# Mutating a minibinder against the C-deglycosylation enzyme beta subunit from Bacillota

Target: MTFVMKLPFVDTVVDNSLVNTLVNGKKLGYEFQIRLSYYRGHYLSCIEELTIVVDGEEVKANDINFCLNGKEFTMGQIPYLISEFWNCNEAATIKVYLPGGLEDGEHNIDVTLLLRNAYMYIPGNTEKHNYAVLDSCGSKTLTLRNEERRED

Starting binder: EIEVYIKKKEKNIEITVYLFDPEEDGVKMEASATIDDDDDSEEEIDKTLKKLKKFAKKEFKKVLEFKKENQ

Predicted structure:
């Protein structure tokens, strides 16, 4: 038996958060925000899977930076971030490297986000860990916003 | 209050419970467990559902307590 839980009243993908990332006027990629769908925070090392699909195409892990607490992390760093706390009241920014950015209009964003739930110990629940699986997945269609820029 | 759904998938059976409090509209929890297709006896389904309800009820009580403390 693999126990999985979800708090469906918390949206993972943040409304109106999709913008292209500009550096000195050049589009280097795009970004959007995600929230942890839980009532408590987790350390980033609890993330077991984070996969981004945009318009049906999976984004390569090497093109993703996870931004939280004023810092940017590679996907390869996340399993080791035992001291970086993701508060459930704070959105993380997903930055995606893509020369030229996204085209104007609507884009489908599908987020697979699964964590080991450190607050719910269940011995033998998965082959990889002894905790409940926290399902923080979400999908949303966002309109690219070119007139508002995030200066982070 | 608990609602139970059982769904056959290609390789397994998924049992899902939805928990909600009639007094706290908007606060709810979803929990699921899977049973392998070749182990889909009525006894295994009942055993899995009982464990799922136990874990889900315990966690939902904590969710409700946490939400009340932060109101």
């Amino acid at each position: 038996m693999t126990f999985v839980m979800k708090l469906p009243f918390v949206d993972t993908v943040v409304d109106n958060s999709l913008v292209n990332t500009l550096v000195n006027g050049k589009k280097l990629g795009y970004e959007f925000q995600i929230r942890l769908s839980y009532y408590r925070g987790h350390y980033l090392s609890c993330i077991e899977e984070l996969t981004i699909v945009v318009d049906g195409e999976e984004v390569k892990a090497n093109d993703i930076n996870f931004c939280l607490n004023g810092k940017e992390f590679t996907m390869g760093q996340i399993p080791y971030l035992i001291s970086e706390f993701w508060n459930c009241n704070e959105a993380a920014t997903i930055k995606v490297y893509l020369p030229g950015g996204l085209e104007d209009g609507e884009h489908n964003i599908d987020v697979t986000l699964l964590l080991r739930n450190a607050y719910m110990y269940i011995p033998g629940n998965t082959e990889k860990h002894n905790y409940a699986v926290l399902d923080s997945c979400g999908s949303k269609t966002l309109t690219l916003r070119n007139e508002e820029r995030r200066e982070d | 209050e608990i609602e139970v759904y059982i769904k056959k998938k290609e390789k397994n059976i998924e049992i899902t419970v939805y928990l909600f409090d009639p007094e706290e509209d908007g606060v709810k929890m979803e929990a699921s467990a899977t049973i392998d297709d070749d182990d889909d006896s009525e006894e295994e389904i009942d055993k899995t559902l009982k464990k799922l309800k136990k874990f889900a009820k315990k966690e939902f009580k904590k969710v409700l307590e946490f939400k009340k403390e932060n109101q």

All structures and outcomes here were computed, with each predicted complex judged at its interface, and none were measured.

## Trial 1: V63W

Val63, on the binder's helix, touched target Tyr39. Tryptophan there was predicted to boost binding. It kept Tyr39 and also reached target Leu7 and Phe9, probably because its broad ring could cover hydrophobic surface beyond valine's reach. The mutation was kept.

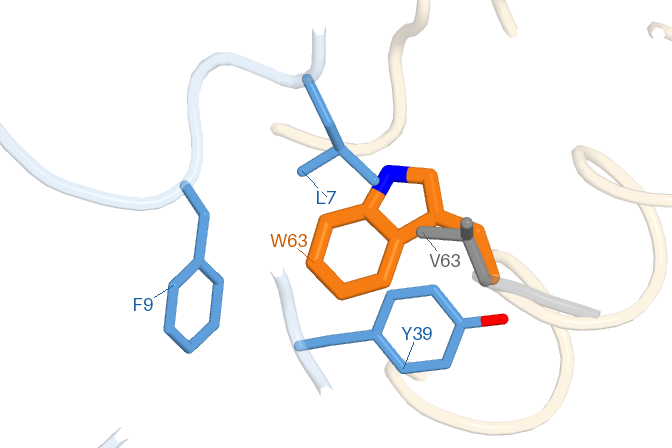
V63W beside target Leu7, Phe9 and Tyr39, with the old side chain gray, the new one orange and target residues blue. The close-ups each come from a single predicted structure, whose polar contacts are dashed; a bond that most other predictions lack is treated as absent in the text.

## Trial 2: E30A+L52P+F55R

Glu30, in the binder's third strand, made a backbone hydrogen bond with target Lys6. On the helix, Leu52 touched target Phe3, and Phe55 touched Phe3, Met120 and Ile122. The trio was predicted to diminish binding sharply, leaving no reliable pose. Proline may have disrupted the helix, while arginine brought charge to a greasy patch.

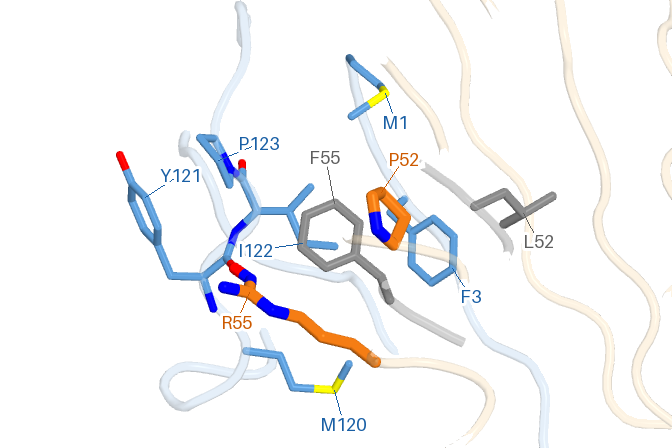
F55R and L52P near target Phe3, Met120 and Ile122.

## Trial 3: K28R

Binder Lys28 rested against target Pro8. With arginine, predicted binding was essentially unchanged. The Pro8 contact persisted, as one might expect from swapping two long, positive side chains. Lysine stayed.

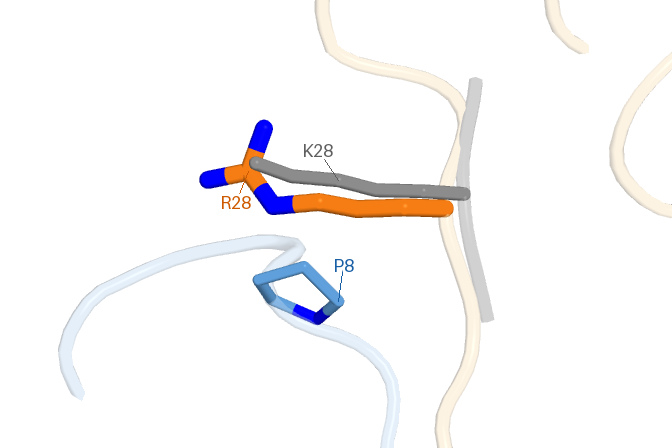
K28R beside target Pro8.

## Trial 4: I6E+L52A

Ile6, in the binder's first strand, had no consistent target contact, while Leu52 met target Phe3. A large drop in binding was predicted. Ala52 still touched Phe3, which gained binder Ala31 as a neighbor and lost Ala33. Alanine may have underfilled the space, or Glu6 may have unsettled the binder's fold.

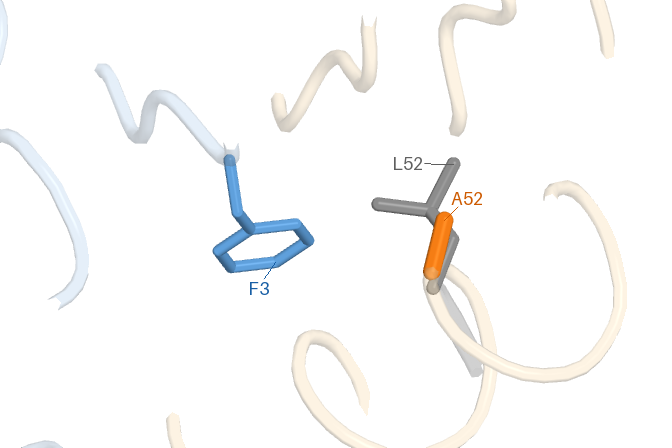
L52A beside target Phe3.

## Trial 5: A33T+T48F+L52E

Binder Ala33 and Leu52 touched target Phe3, and Thr48 touched target Met1. This set was predicted to diminish binding greatly, and no dependable pose emerged. Burying glutamate against an aromatic ring is a plausible cause, though Phe48 could also have crowded the site.

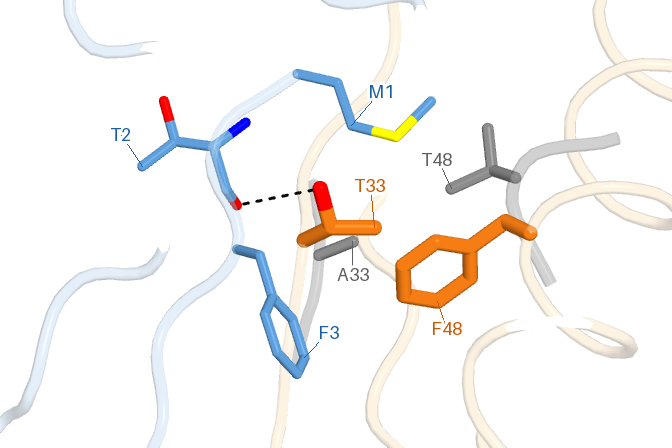
A33T and T48F near target Met1, Thr2 and Phe3.

## Trial 6: E30R+E59S

Binder Glu30 paired with the backbone of target Lys6, and Glu59, on the helix, lay against target Met5 and Met120. Predicted binding fell steeply, with no trustworthy placement of the binder. Serine probably lacked glutamate's reach, and Arg30 may have repelled Lys6.

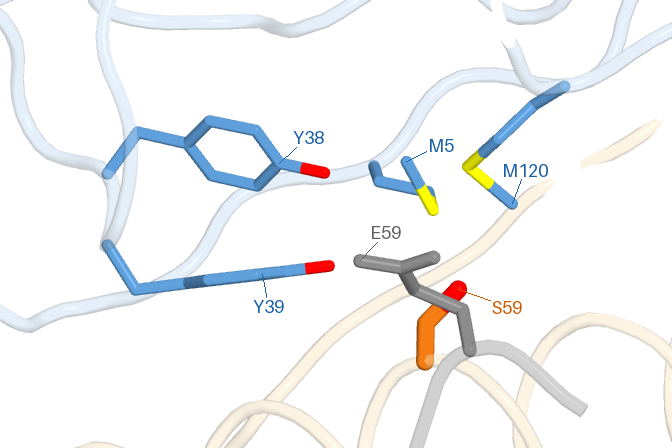
E59S near target Met5, Tyr38, Tyr39 and Met120.

## Trial 7: L52Y+W63Y

Binder Leu52 contacted target Phe3, while Trp63 covered target Leu7, Phe9 and Tyr39. The two tyrosines were predicted to diminish binding severely, and the pose became uncertain. Tyrosine may have been too bulky at 52, or too small and polar to replace tryptophan at 63.

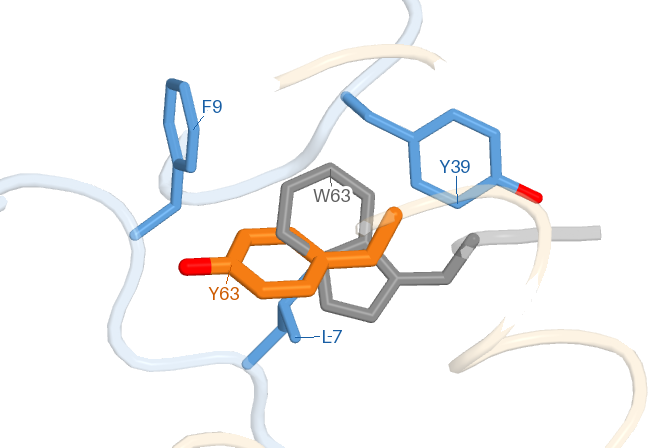
W63Y near target Leu7, Phe9 and Tyr39.

## Trial 8: E59F+F66Y

Binder Glu59 touched target Met5 and Met120, and Phe66, farther along the helix, touched target Tyr39. The pair was predicted to diminish binding heavily. Yet Phe59 added target Tyr39 and Tyr66 added target Phe9, although binder Phe55 lost Met120. The contacts do not readily explain so large a drop.

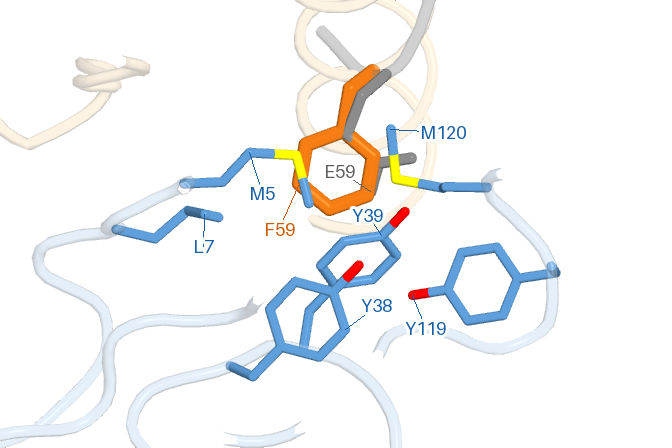
E59F near target Met5, Tyr38, Tyr39 and Met120.

## Trial 9: M29R+S32Y+F55M

Binder Met29 touched target Met5, Ser32 paired with the backbone of target Val4, and Phe55 met target Phe3, Met120 and Ile122. Much weaker binding was predicted. Arg29 lay against target Leu7 and Pro8 instead, Tyr32 kept the backbone bond and packed against Val4, and Met55 lost Ile122. Adding a charge and removing an aromatic ring may both have hurt the hydrophobic packing.

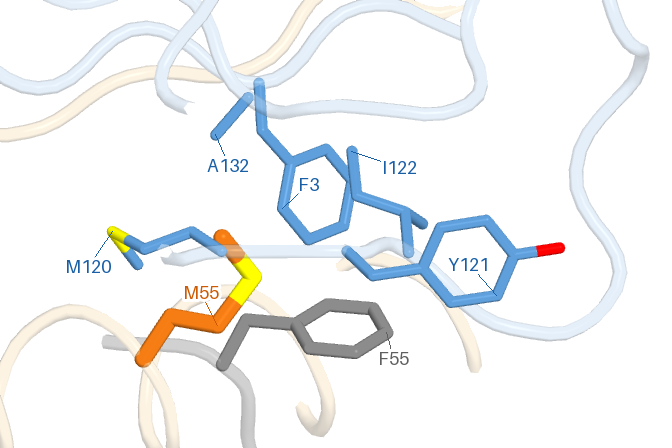
F55M near target Phe3, Met120 and Ile122.

## Trial 10: T48S+L52R

Binder Thr48 sat against target Met1, and Leu52 against target Phe3. These mutations were predicted to diminish binding drastically, with no credible pose. Like glutamate earlier, arginine probably suited the nonpolar surroundings of position 52 poorly, though serine's share is unknown.

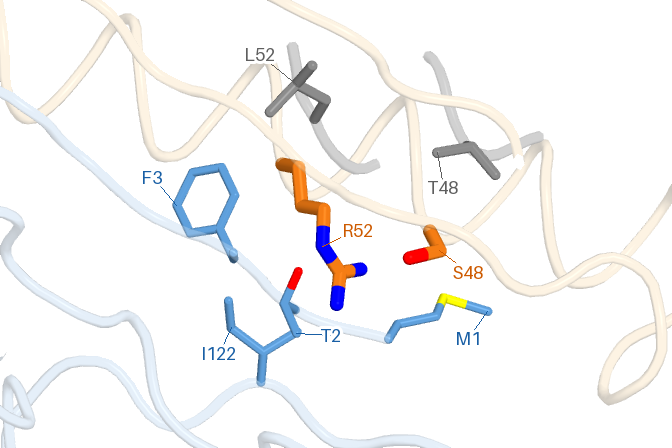
L52R and T48S near target Met1, Thr2, Phe3 and Ile122.

## Trial 11: A31L+A33T+L52I

Binder Ala31 only grazed target Val4 and Met5, while Ala33 and Leu52 touched target Phe3. Together, the mutations were predicted to boost binding, and all three were carried forward.

Leu31 reached target Phe3, Met5 and Met120. Thr33 touched Met1 and Phe3 and hydrogen-bonded to the backbone of target Thr2, while Ile52 retained Phe3. Fuller packing and the new bond probably helped, though no single mutation can be credited. Thr33 had also appeared in trial 5, which suggests its partners were the trouble there.

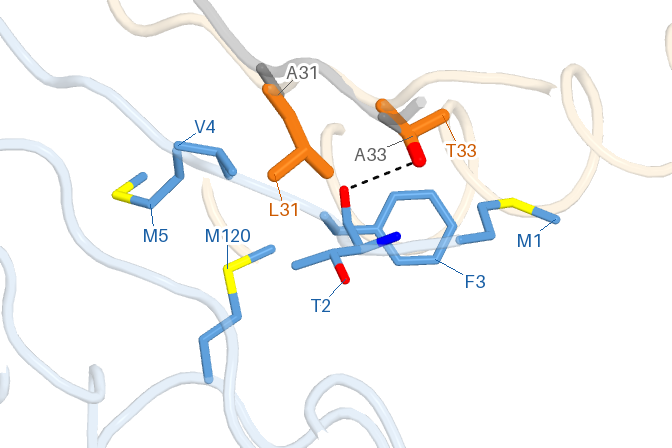
A33T and A31L along target Met1 through Met5, with Met120 nearby.

## Trial 12: S32V+T33K+I52V

Binder Ser32 paired with target Val4, Thr33 engaged target Met1, Thr2 and Phe3, and Ile52 touched Phe3. Against the best design so far, this set was predicted to diminish binding strongly, and it gave no reliable pose. Lysine probably could not reproduce threonine's short-range hydrogen bond, and valine at 52 may have left a gap.

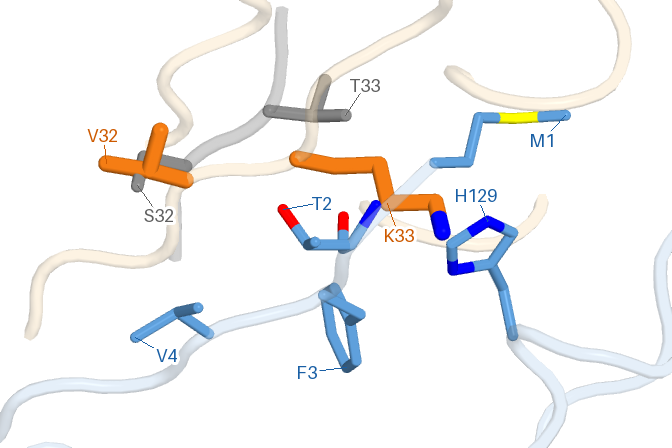
T33K and S32V near target Met1, Thr2, Phe3 and Val4.

## Trial 13: F60K+F66W

On the binder's helix, Phe60 had no lasting target contact, and Phe66 touched target Tyr39 and Arg40. A boost in binding was predicted, so both mutations were kept. Lys60 made no steady contact either, and Trp66 held the same partners. Binder Met29 gained target Tyr39, while Trp63 lost Leu7. The larger ring may have covered Tyr39 and Arg40 better, but an indirect effect of Lys60 is also possible.

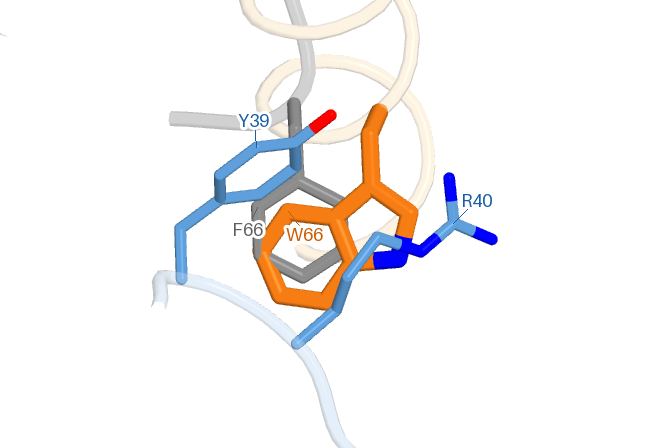
F66W beside target Tyr39 and Arg40.

## Trial 14: T33L+F55A+K62R

Binder Thr33 touched target Met1 and Phe3 and bonded to Thr2. Phe55 met target Phe3 and Ile122, and Lys62 hydrogen-bonded to the backbone of target Tyr119. The combination was predicted to diminish binding greatly, leaving the pose unresolved. Losing threonine's hydroxyl and phenylalanine's ring plausibly undermined the region around Phe3.

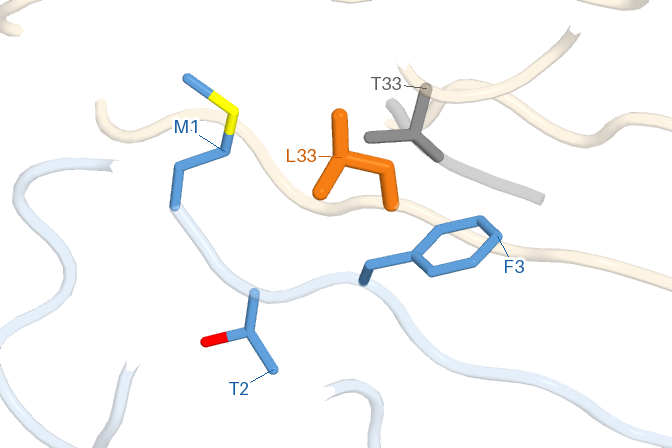
T33L near target Met1, Thr2 and Phe3.

## Trial 15: V27L+L31V+D37N

Binder Val27, in a loop, touched target Phe9, and Leu31 touched target Phe3, Met5 and Met120. Asp37, in another loop, had no regular contact. These changes were predicted to diminish binding. Leu27 merely brushed target Pro8, Val31 lost Met120, and Asn37 stayed unengaged. Binder Trp66 and Phe55 picked up Phe9 and Met120 respectively, apparently without making up the loss.

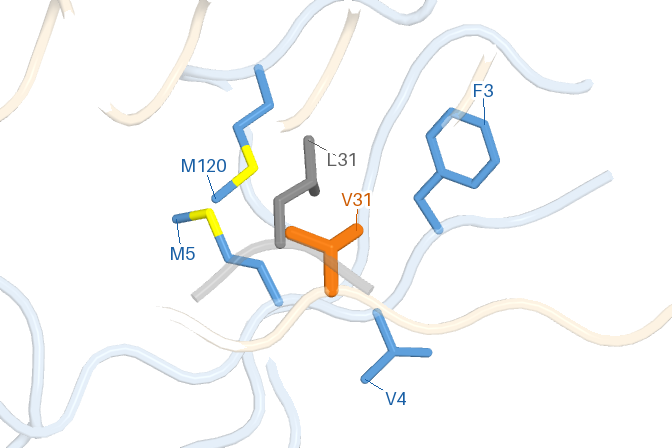
L31V near target Phe3, Val4, Met5 and Met120.

## Trial 16: E30R+S32Y+E59D

Binder Glu30 and Ser32 paired with the backbones of target Lys6 and Val4, and Glu30 also packed against Lys6. Glu59 touched target Met5 and Met120 and hydrogen-bonded to Tyr38 and Tyr39. Predicted binding was far weaker, with no dependable pose. Aspartate kept the charge but may have been too short for the tyrosines, and Arg30 again put a positive charge beside Lys6.

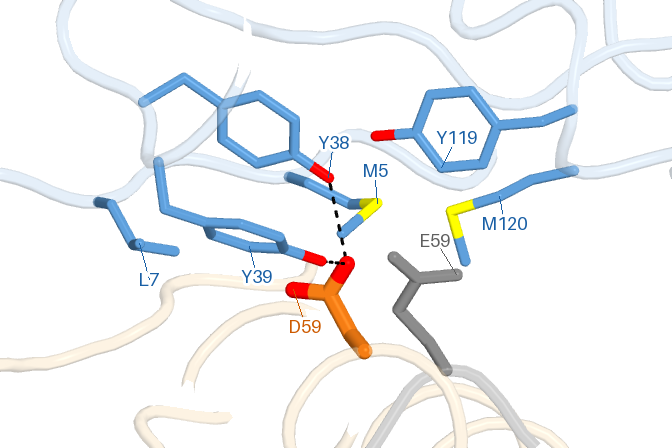
E59D near target Met5, Tyr38, Tyr39 and Met120.

## Trial 17: K51A

Lys51, on the binder's helix, lay against target Phe3. This lone mutation was predicted to diminish binding sharply. Ala51 had no steady contact and the binder shifted, with Leu31 losing target Phe3, Met29 losing Met5 and Lys28 losing Pro8. Lysine's long hydrocarbon stem probably helped enclose Phe3.

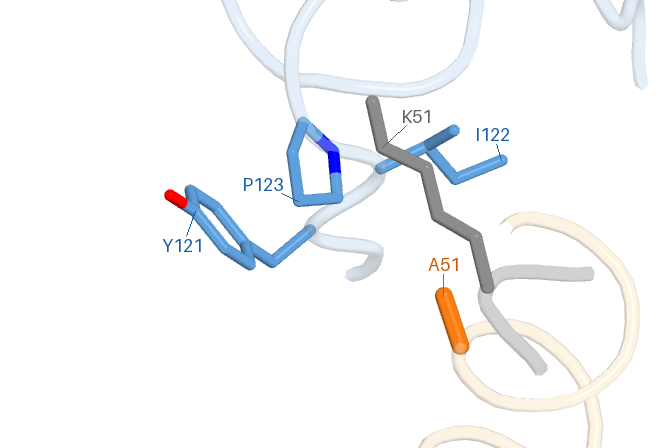
K51A near target Tyr121, Ile122 and Pro123, with the old binder laid onto the new pose.

## Trial 18: L31V+E44K+K51A

Binder Leu31 touched target Phe3, Met5 and Met120, Glu44 skimmed target Met1, and Lys51 met Phe3. The set was predicted to diminish binding, though less than K51A alone. Val31 again lost Met120, Lys44 had no steady contact, and Ala51 only grazed Phe3. Binder Phe55 gained target Met120 and Ala132, which may have softened the loss, while Glu59 lost its bond to Tyr38.

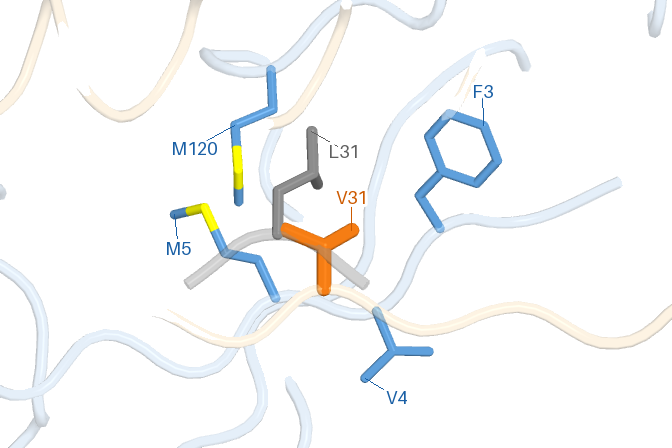
L31V beside target Phe3, Val4, Met5 and Met120.

## What the predictions favor

The best design overall came from trial 13 and carried A31L+A33T+L52I+F60K+V63W+F66W. It was predicted to boost binding greatly over the start, with a confidently modelled interface.

Final binder: EIEVYIKKKEKNIEITVYLFDPEEDGVKMELSTTIDDDDDSEEEIDKTLKKIKKFAKKEKKKWLEWKKENQ

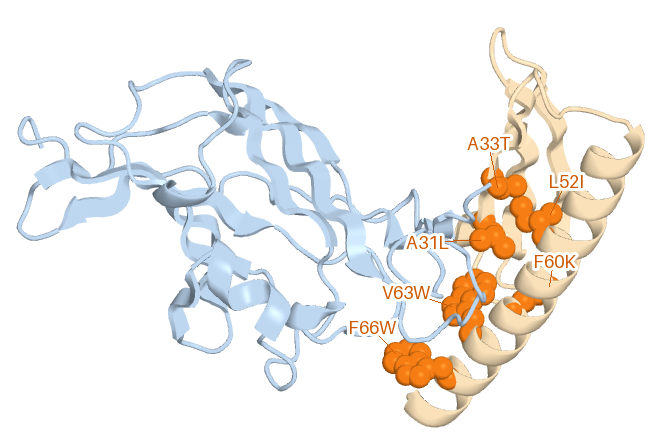
The whole final complex, with the target pale blue, the binder pale orange and side chains that differ from the start as orange spheres.

The predictions favor a binder strand that pairs with target Val4 and Lys6 through the backbones of positions 32 and 30. Around target Phe3 and Met5, they favor close hydrophobic packing from binder Met29, Leu31, Ile52, Phe55 and the stem of Lys51, with Thr33 supplying a short polar link to target Thr2.

Farther along the binder's helix, they favor glutamate at 59, long enough to bond with target Tyr38 and Tyr39, and tryptophans at 63 and 66 against Tyr39, with Trp66 also covering Arg40.

They disfavor trimming binder positions 31 or 51, replacing Phe55 or Glu59, putting arginine at 30, and placing anything charged, aromatic, proline or smaller than leucine at 52. Of these warnings, only K51A was tested alone, so the rest are inferences from combined mutations.